Antibody Fv variants against SpoVG

The target was the putative septation protein SpoVG from Exiguobacterium sibiricum.

Target sequence: MNVTDVKIRRVVAEGRMKALASITLDHEFVVHDLRVIEGNSGLFVAMPSKRTQEGIFRDVAHPINALMRKKVEDSVLEAYAIREENGEASELELAALEATDPS

Starting Fv, numbered sequentially along each chain: VH: QVQLVQSGAEVKKPGASVKVSCKASGYIDDFLYMHWVRQAPGQGLEWMGRILPNYGTPKYAPRLQDRVTMTRDTSTSTVYMELSSLRSEDTAVYYCARPGGRKGPGADGTKYWGQGTTVTVSS VL: DVVMTQSPLSLPVTLGQPASISCKSSQSVLDDDGNNILNWFQQRPGQSPRRLIYKASNRSSGVPDRFSGSGSGTDFTLKISRVEAEDVGVYYCMQQLIFSSTFGQGTRLEIK

All structures and effects on binding described here are a prediction model's presumably reasonable guesses, and none was measured.

Step 1 made heavy R50→D + heavy R102→M. R50, in CDR-H2, had formed a salt bridge with target E38, while R102, in CDR-H3, had paired with target E73 and D74 and rested against L77. The variant was predicted to bind far worse and could not be placed reliably on the target. Losing both positive charges and putting an acid near target E38 probably hurt, though the two effects could not be separated.

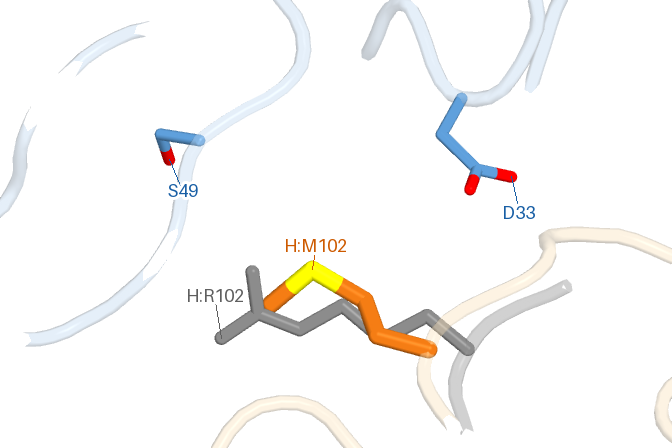
Heavy R102→M with target D33 and S49, the old binder overlaid on the new pose, showing the old side chain in gray, the new one in orange and target residues in blue. These views use one predicted model apiece and draw its polar contacts as dashes; the text goes by what most predictions agree on, which may be fewer bonds.

Step 2 tried heavy Y33→H in CDR-H1. The tyrosine had hydrogen-bonded to target E38, lain along N40, S41 and G42, and shared a backbone hydrogen bond with S41. Histidine came out far behind in the prediction. No trustworthy binding geometry emerged, perhaps because the smaller ring filled this turn of the target less well.

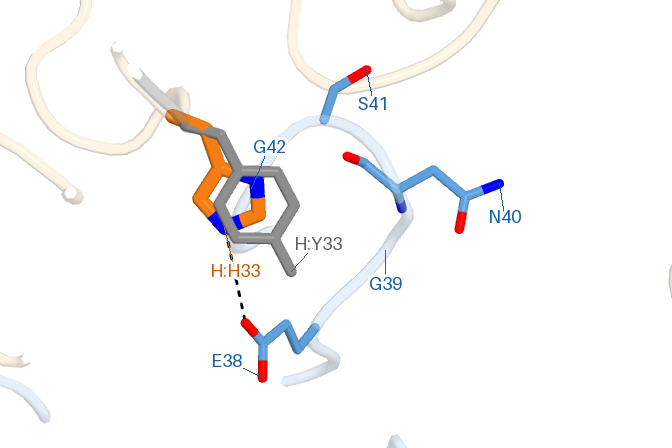
Heavy Y33→H with target E38, G39, N40, S41 and G42.

Step 3, heavy Y33→F, kept the ring that had lain along that turn and removed the hydroxyl, the likely partner of target E38. This variant was expected to be a far weaker binder. Its placement was uncertain, which suggested that the position needed a hydrogen-bonding group as well as a ring.

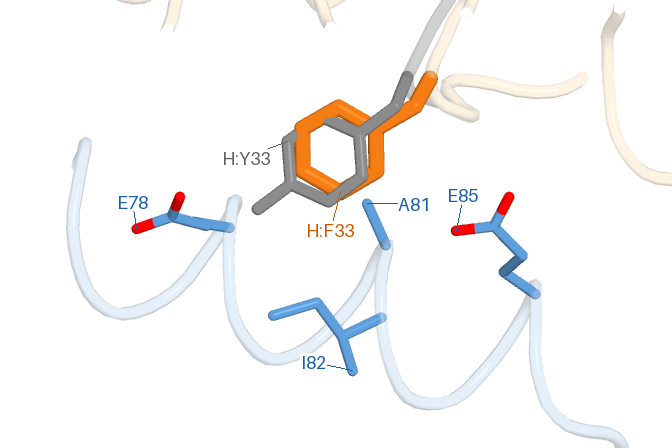
Heavy Y33→F, with the old binder overlaid on the new pose, and target E78, A81, I82 and E85.

Step 4 combined heavy Y55→F + heavy R102→P. Y55, in CDR-H2, had leaned on target Y80, and R102 had engaged E73, D74 and L77 on the same target helix. The pair was predicted to bind slightly worse. F55 touched target L43, Y80, A81 and E84, while P102 made no lasting contact. Heavy Y27 gained a hydrogen bond to target K70 and heavy K103 met target E73, so new contacts may have partly offset the lost salt bridges.

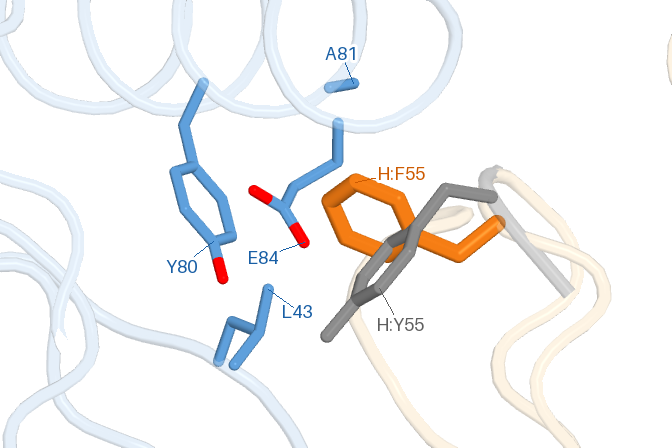
Heavy Y55→F with target L43, Y80, A81 and E84.

Step 5, still on the starting sequence, was heavy A107→D + light Q96→M. The backbone of A107, in CDR-H3, had hydrogen-bonded to target S41, and Q96, in CDR-L3, had grazed target N40. The variant came out slightly ahead in the prediction and became the parent sequence. Both new residues made the same contacts as the old ones, leaving the small gain unexplained.

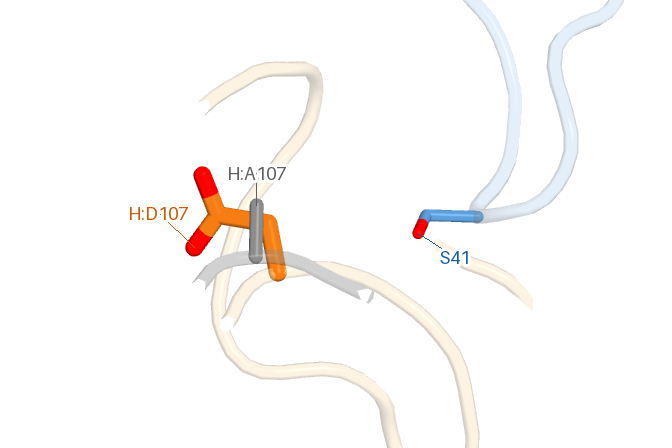
Heavy A107→D with target S41.

Step 6 introduced heavy P99→T + heavy D108→L in CDR-H3. P99 had sat against target S41, and D108 had hydrogen-bonded to the same serine. The result was predicted to bind far worse, and no dependable complex was obtained. Leucine's side chain cannot hydrogen-bond and threonine lacks proline's rigidity, so either substitution could have disturbed the site that held the serine.

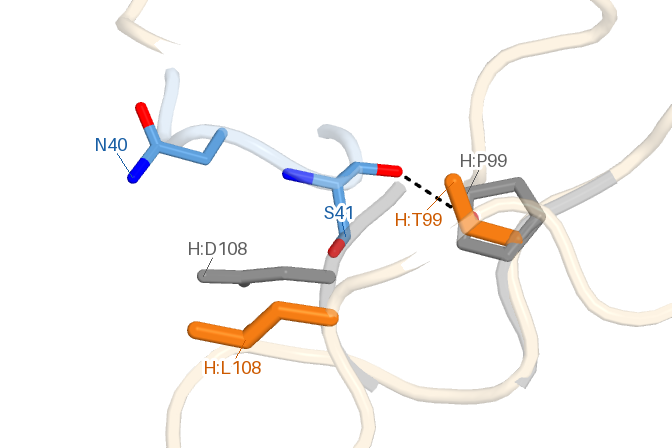
Heavy P99→T + heavy D108→L with target N40 and S41.

Step 7 paired heavy Y55→F + light L97→N. In the parent sequence, Y55 had rested on target E84, and L97, in CDR-L3, had only brushed target N40. This variant was expected to be a stronger binder, and both substitutions were carried forward. The new residues kept those contacts, but light D32 gained a salt bridge to target R16, and light I98 settled against target R16 and G39. The benefit may therefore have been indirect, and neither substitution could be credited alone.

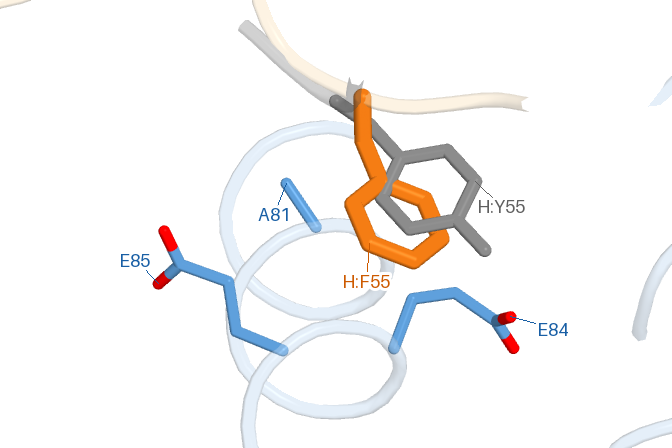
Heavy Y55→F with target A81, E84 and E85.

Step 8 made light I98→H, replacing a CDR-L3 residue that had touched target R16, E38 and G39. It came out behind in the prediction. H98 found no stable partner, the salt bridge from light D32 to target R16 disappeared, and heavy F31 lost touch with target E78, although heavy G106 and D107 gained backbone hydrogen bonds to target S41. Isoleucine's nonpolar surface may have helped hold the target arginine where its partner could reach it.

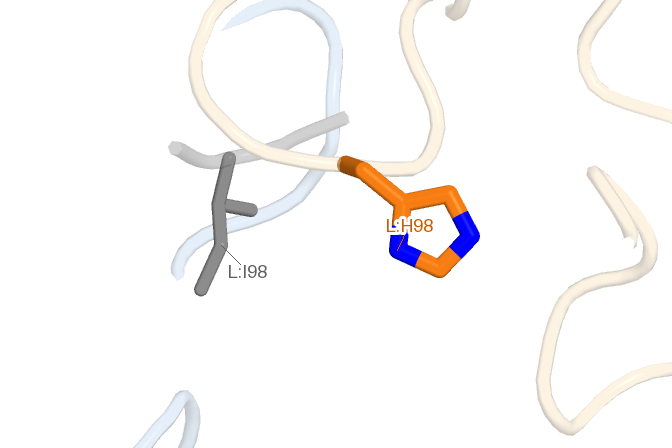
Light I98→H, with the old binder overlaid on the new pose.

Step 9 tested heavy R102→M alone. The arginine had formed a salt bridge with target D74 and lain against L77, close to the like charge of target K70. The variant was predicted to bind far worse and had no well-defined position on the target. Methionine is long and flexible but neutral, so the charge facing this largely acidic helix was probably what it lacked.

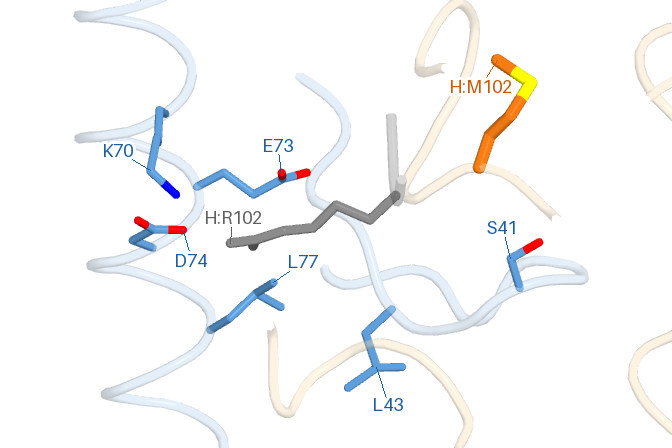
Heavy R102→M with target S41, L43, K70, E73, D74 and L77.

Step 10 joined heavy Y33→F + heavy F55→L. Y33 had covered the target turn, with hydrogen bonds to E38 and the backbones of G39 and S41, and F55 had touched target E84. A far weaker binder was expected from this pair. The complex could not be modelled with confidence. As in step 3, the missing hydroxyl could have been enough, so little was learned about the leucine.

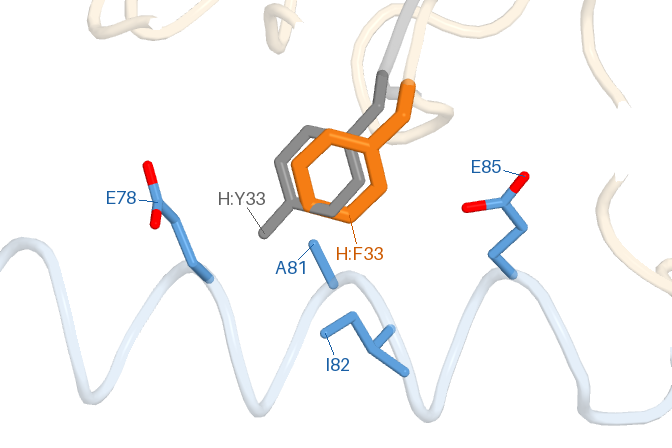
Heavy Y33→F, with the old binder overlaid on the new pose, and target E78, A81, I82 and E85.

Step 11, heavy Y33→E, put a flexible acid in place of the ring that had spanned target E38 to G42. It fell far behind in the prediction, without a reliable docking arrangement. Glutamate offered no aromatic face to the turn and would probably have repelled target E38.

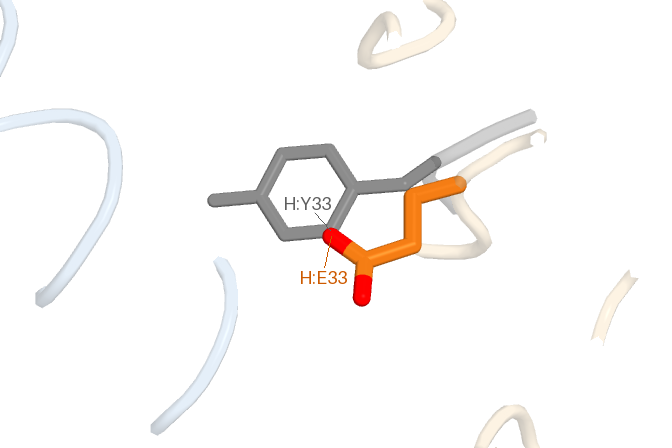
Heavy Y33→E, with the old binder overlaid on the new pose.

Step 12 made light I37→H in CDR-L1, where the isoleucine had just reached target N40. The variant was predicted to bind about as well as the parent sequence and was not kept. H37 lay against target N40 and hydrogen-bonded to it, and the backbone of light M96 added another bond to that asparagine. These gains may have been cancelled by the loss of the light D32 salt bridge to target R16 and of the heavy F31 contact with target E78.

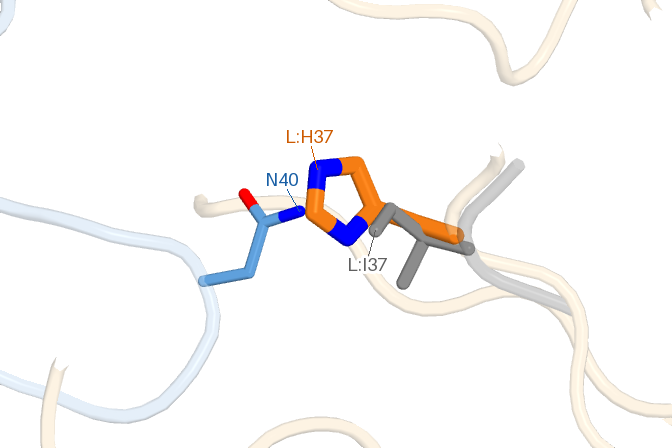
Light I37→H with target N40.

Step 13 repeated heavy Y33→H on the current parent sequence, whose tyrosine had bonded to target E38, G39 and S41. It was predicted to bind worse. Unlike in step 2, a defined complex remained, with H33 keeping the bonds to target E38 and S41 and bonding to the backbone of N40 instead of G39. It no longer lay against N40, and heavy R102 shifted from target L77 toward E73. Histidine seemed able to copy some of tyrosine's polar role but not its full reach.

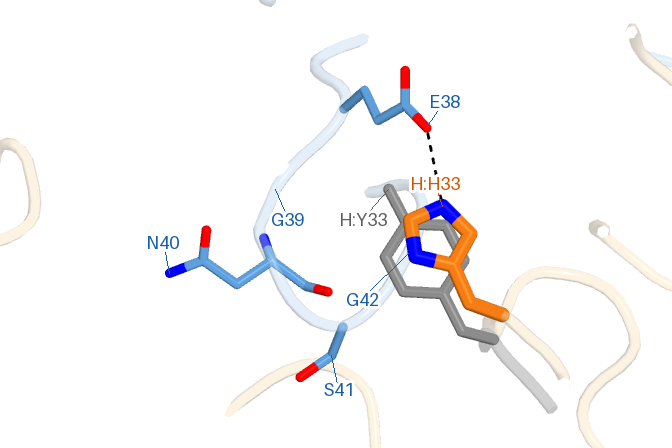
Heavy Y33→H with target E38, G39, N40, S41 and G42.

Step 14 was heavy D107→N, at a residue that had bonded to target S41 through its backbone. The two versions came out about level in the prediction, and the aspartate stayed. N107 kept the bond, while heavy R102 traded target L77 for F44 and light I98 reached target N40. A contact made by the backbone would plausibly depend little on side-chain charge.

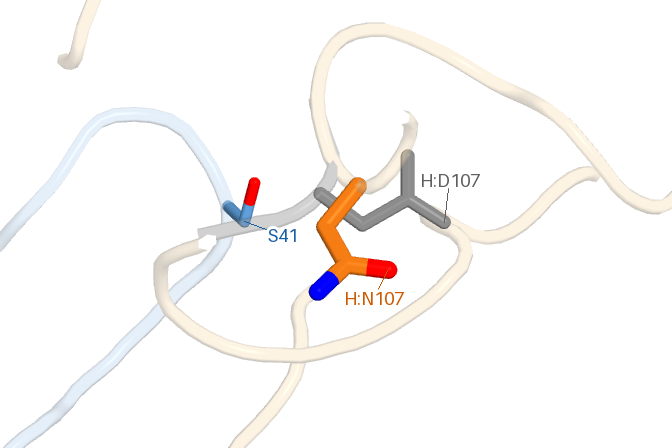
Heavy D107→N with target S41.

Step 15 combined heavy Y27→W + light M96→T. Y27, in CDR-H1, had made glancing contact with target K70, and M96 had rested against target N40. The variant was expected to be a weaker binder. W27 held no consistent contact, and T96 only skimmed target N40. Light D32 lost its salt bridge to target R16 and light I98 its contact there, which may have outweighed gains that included a salt bridge from heavy K59 to target E38. Neither substitution was tested alone.

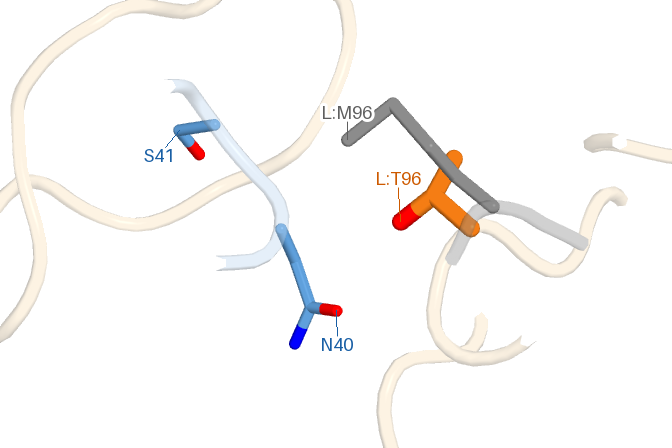
Light M96→T with target N40 and S41.

Step 16 made light D31→N in CDR-L1, neutralizing a residue in marginal contact with target N40. The variant came out behind in the prediction. N31 remained just as peripheral, and the changes elsewhere were gains, such as a further hydrogen bond from heavy D107 to target S41. The contacts did not explain the result.

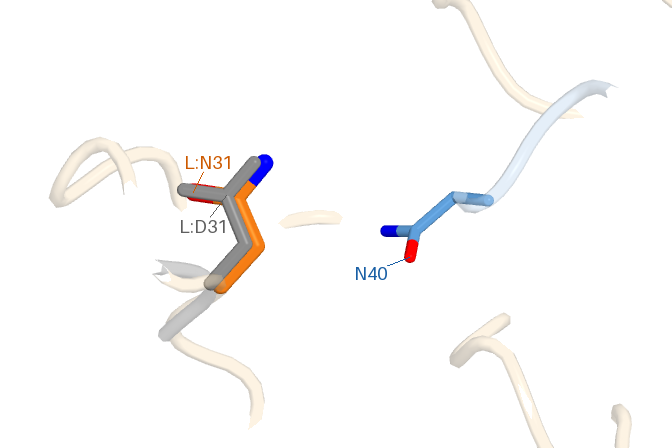
Light D31→N with target N40.

Step 17 made heavy N54→V in CDR-H2, where the asparagine had grazed target A81. The variant was predicted to bind far better and became the parent sequence. V54 touched target A81 and E85 only lightly, too little to explain a change of this size. A small nonpolar side chain may have suited the helix surface around the alanine, or steadied the loop carrying heavy L52 and F55.

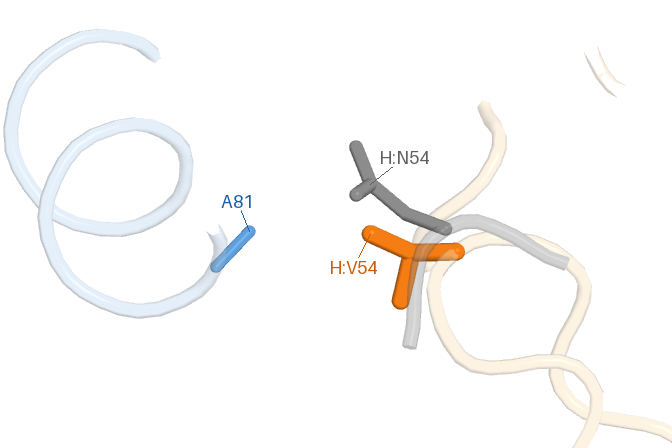
Heavy N54→V with target A81.

Step 18 tried heavy R102→P + light M96→E. R102 had paired with target E73 and D74 and leaned on L77, and M96 had lain against target N40. The pair was predicted to bind worse, though with some doubt. P102 merely brushed target S41, as E96 did target N40. Heavy K103 took up a salt bridge with target E73 and heavy P105 met target F44, so, as in step 4, neighbors may have partly covered for the missing arginine.

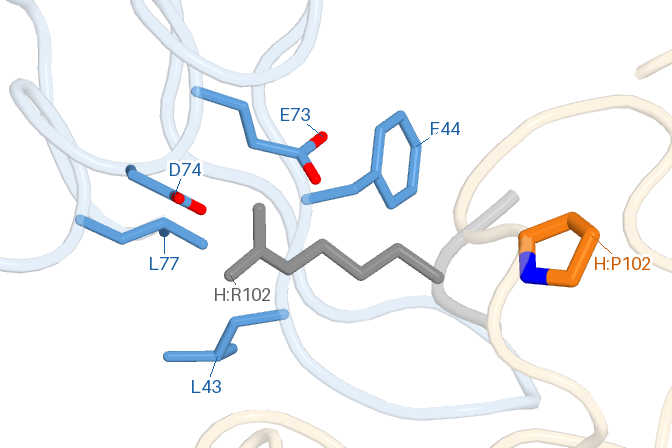
Heavy R102→P with target L43, F44, E73, D74 and L77.

Step 19 made heavy R102→E + heavy K103→M. R102 had held target E73, D74 and L77, and K103 had rested on target F44. The variant was expected to be a far weaker binder. Neither new residue stayed in contact with the target, although heavy Y27 met target K70 and heavy P105 met target F44. The acidic helix probably repelled the glutamate, with no adjacent lysine left to compensate.

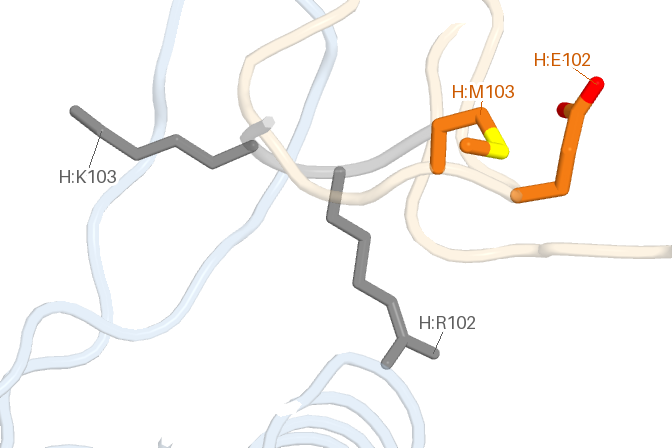
Heavy R102→E + heavy K103→M, with the old binder overlaid on the new pose.

The best design overall was the one from step 17, which was predicted to bind far better than the start and had a confidently modelled interface. It carried heavy N54→V + heavy Y55→F + heavy A107→D + light Q96→M + light L97→N.

Final sequence: VH: QVQLVQSGAEVKKPGASVKVSCKASGYIDDFLYMHWVRQAPGQGLEWMGRILPVFGTPKYAPRLQDRVTMTRDTSTSTVYMELSSLRSEDTAVYYCARPGGRKGPGDDGTKYWGQGTTVTVSS VL: DVVMTQSPLSLPVTLGQPASISCKSSQSVLDDDGNNILNWFQQRPGQSPRRLIYKASNRSSGVPDRFSGSGSGTDFTLKISRVEAEDVGVYYCMQMNIFSSTFGQGTRLEIK

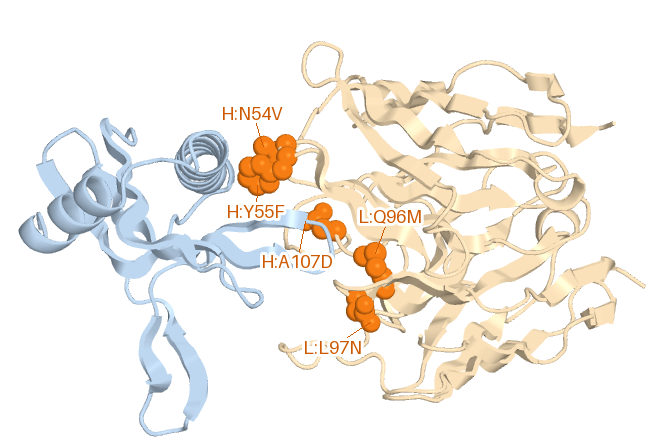
The whole final complex, with the target in pale blue, the binder in pale orange and the side chains that differ from the start as orange spheres.

The predictions favored a binder that enclosed the target turn from E38 to G42. Tyrosine at heavy 33 was central, apparently for both its ring and its hydroxyl. Around it, heavy R50 paired with target E38, heavy L32, P99 and the backbone of D107 held target S41, and light D31, I37 and M96 surrounded target N40. Beside the turn, an acid at light 32 and an aliphatic side chain at light 98 engaged target R16.

Along the target helix, the predictions favored arginine at heavy 102, facing target E73 and D74, and nonpolar side chains further on. Heavy F31 covered target L43, L77 and A81 and bonded to the L43 backbone, heavy L52 also met L43, and heavy F55 lay over target Y80, A81 and E84. Valine at heavy 54 gave the largest predicted gain and the only one traceable to a single substitution.

Asparagine at heavy 107 and histidine at light 37 were tolerated. The predictions argued against replacing heavy Y33, removing or reversing the charge of heavy R102, changing heavy P99 and D108 together, neutralizing light D31, or putting histidine in place of light I98.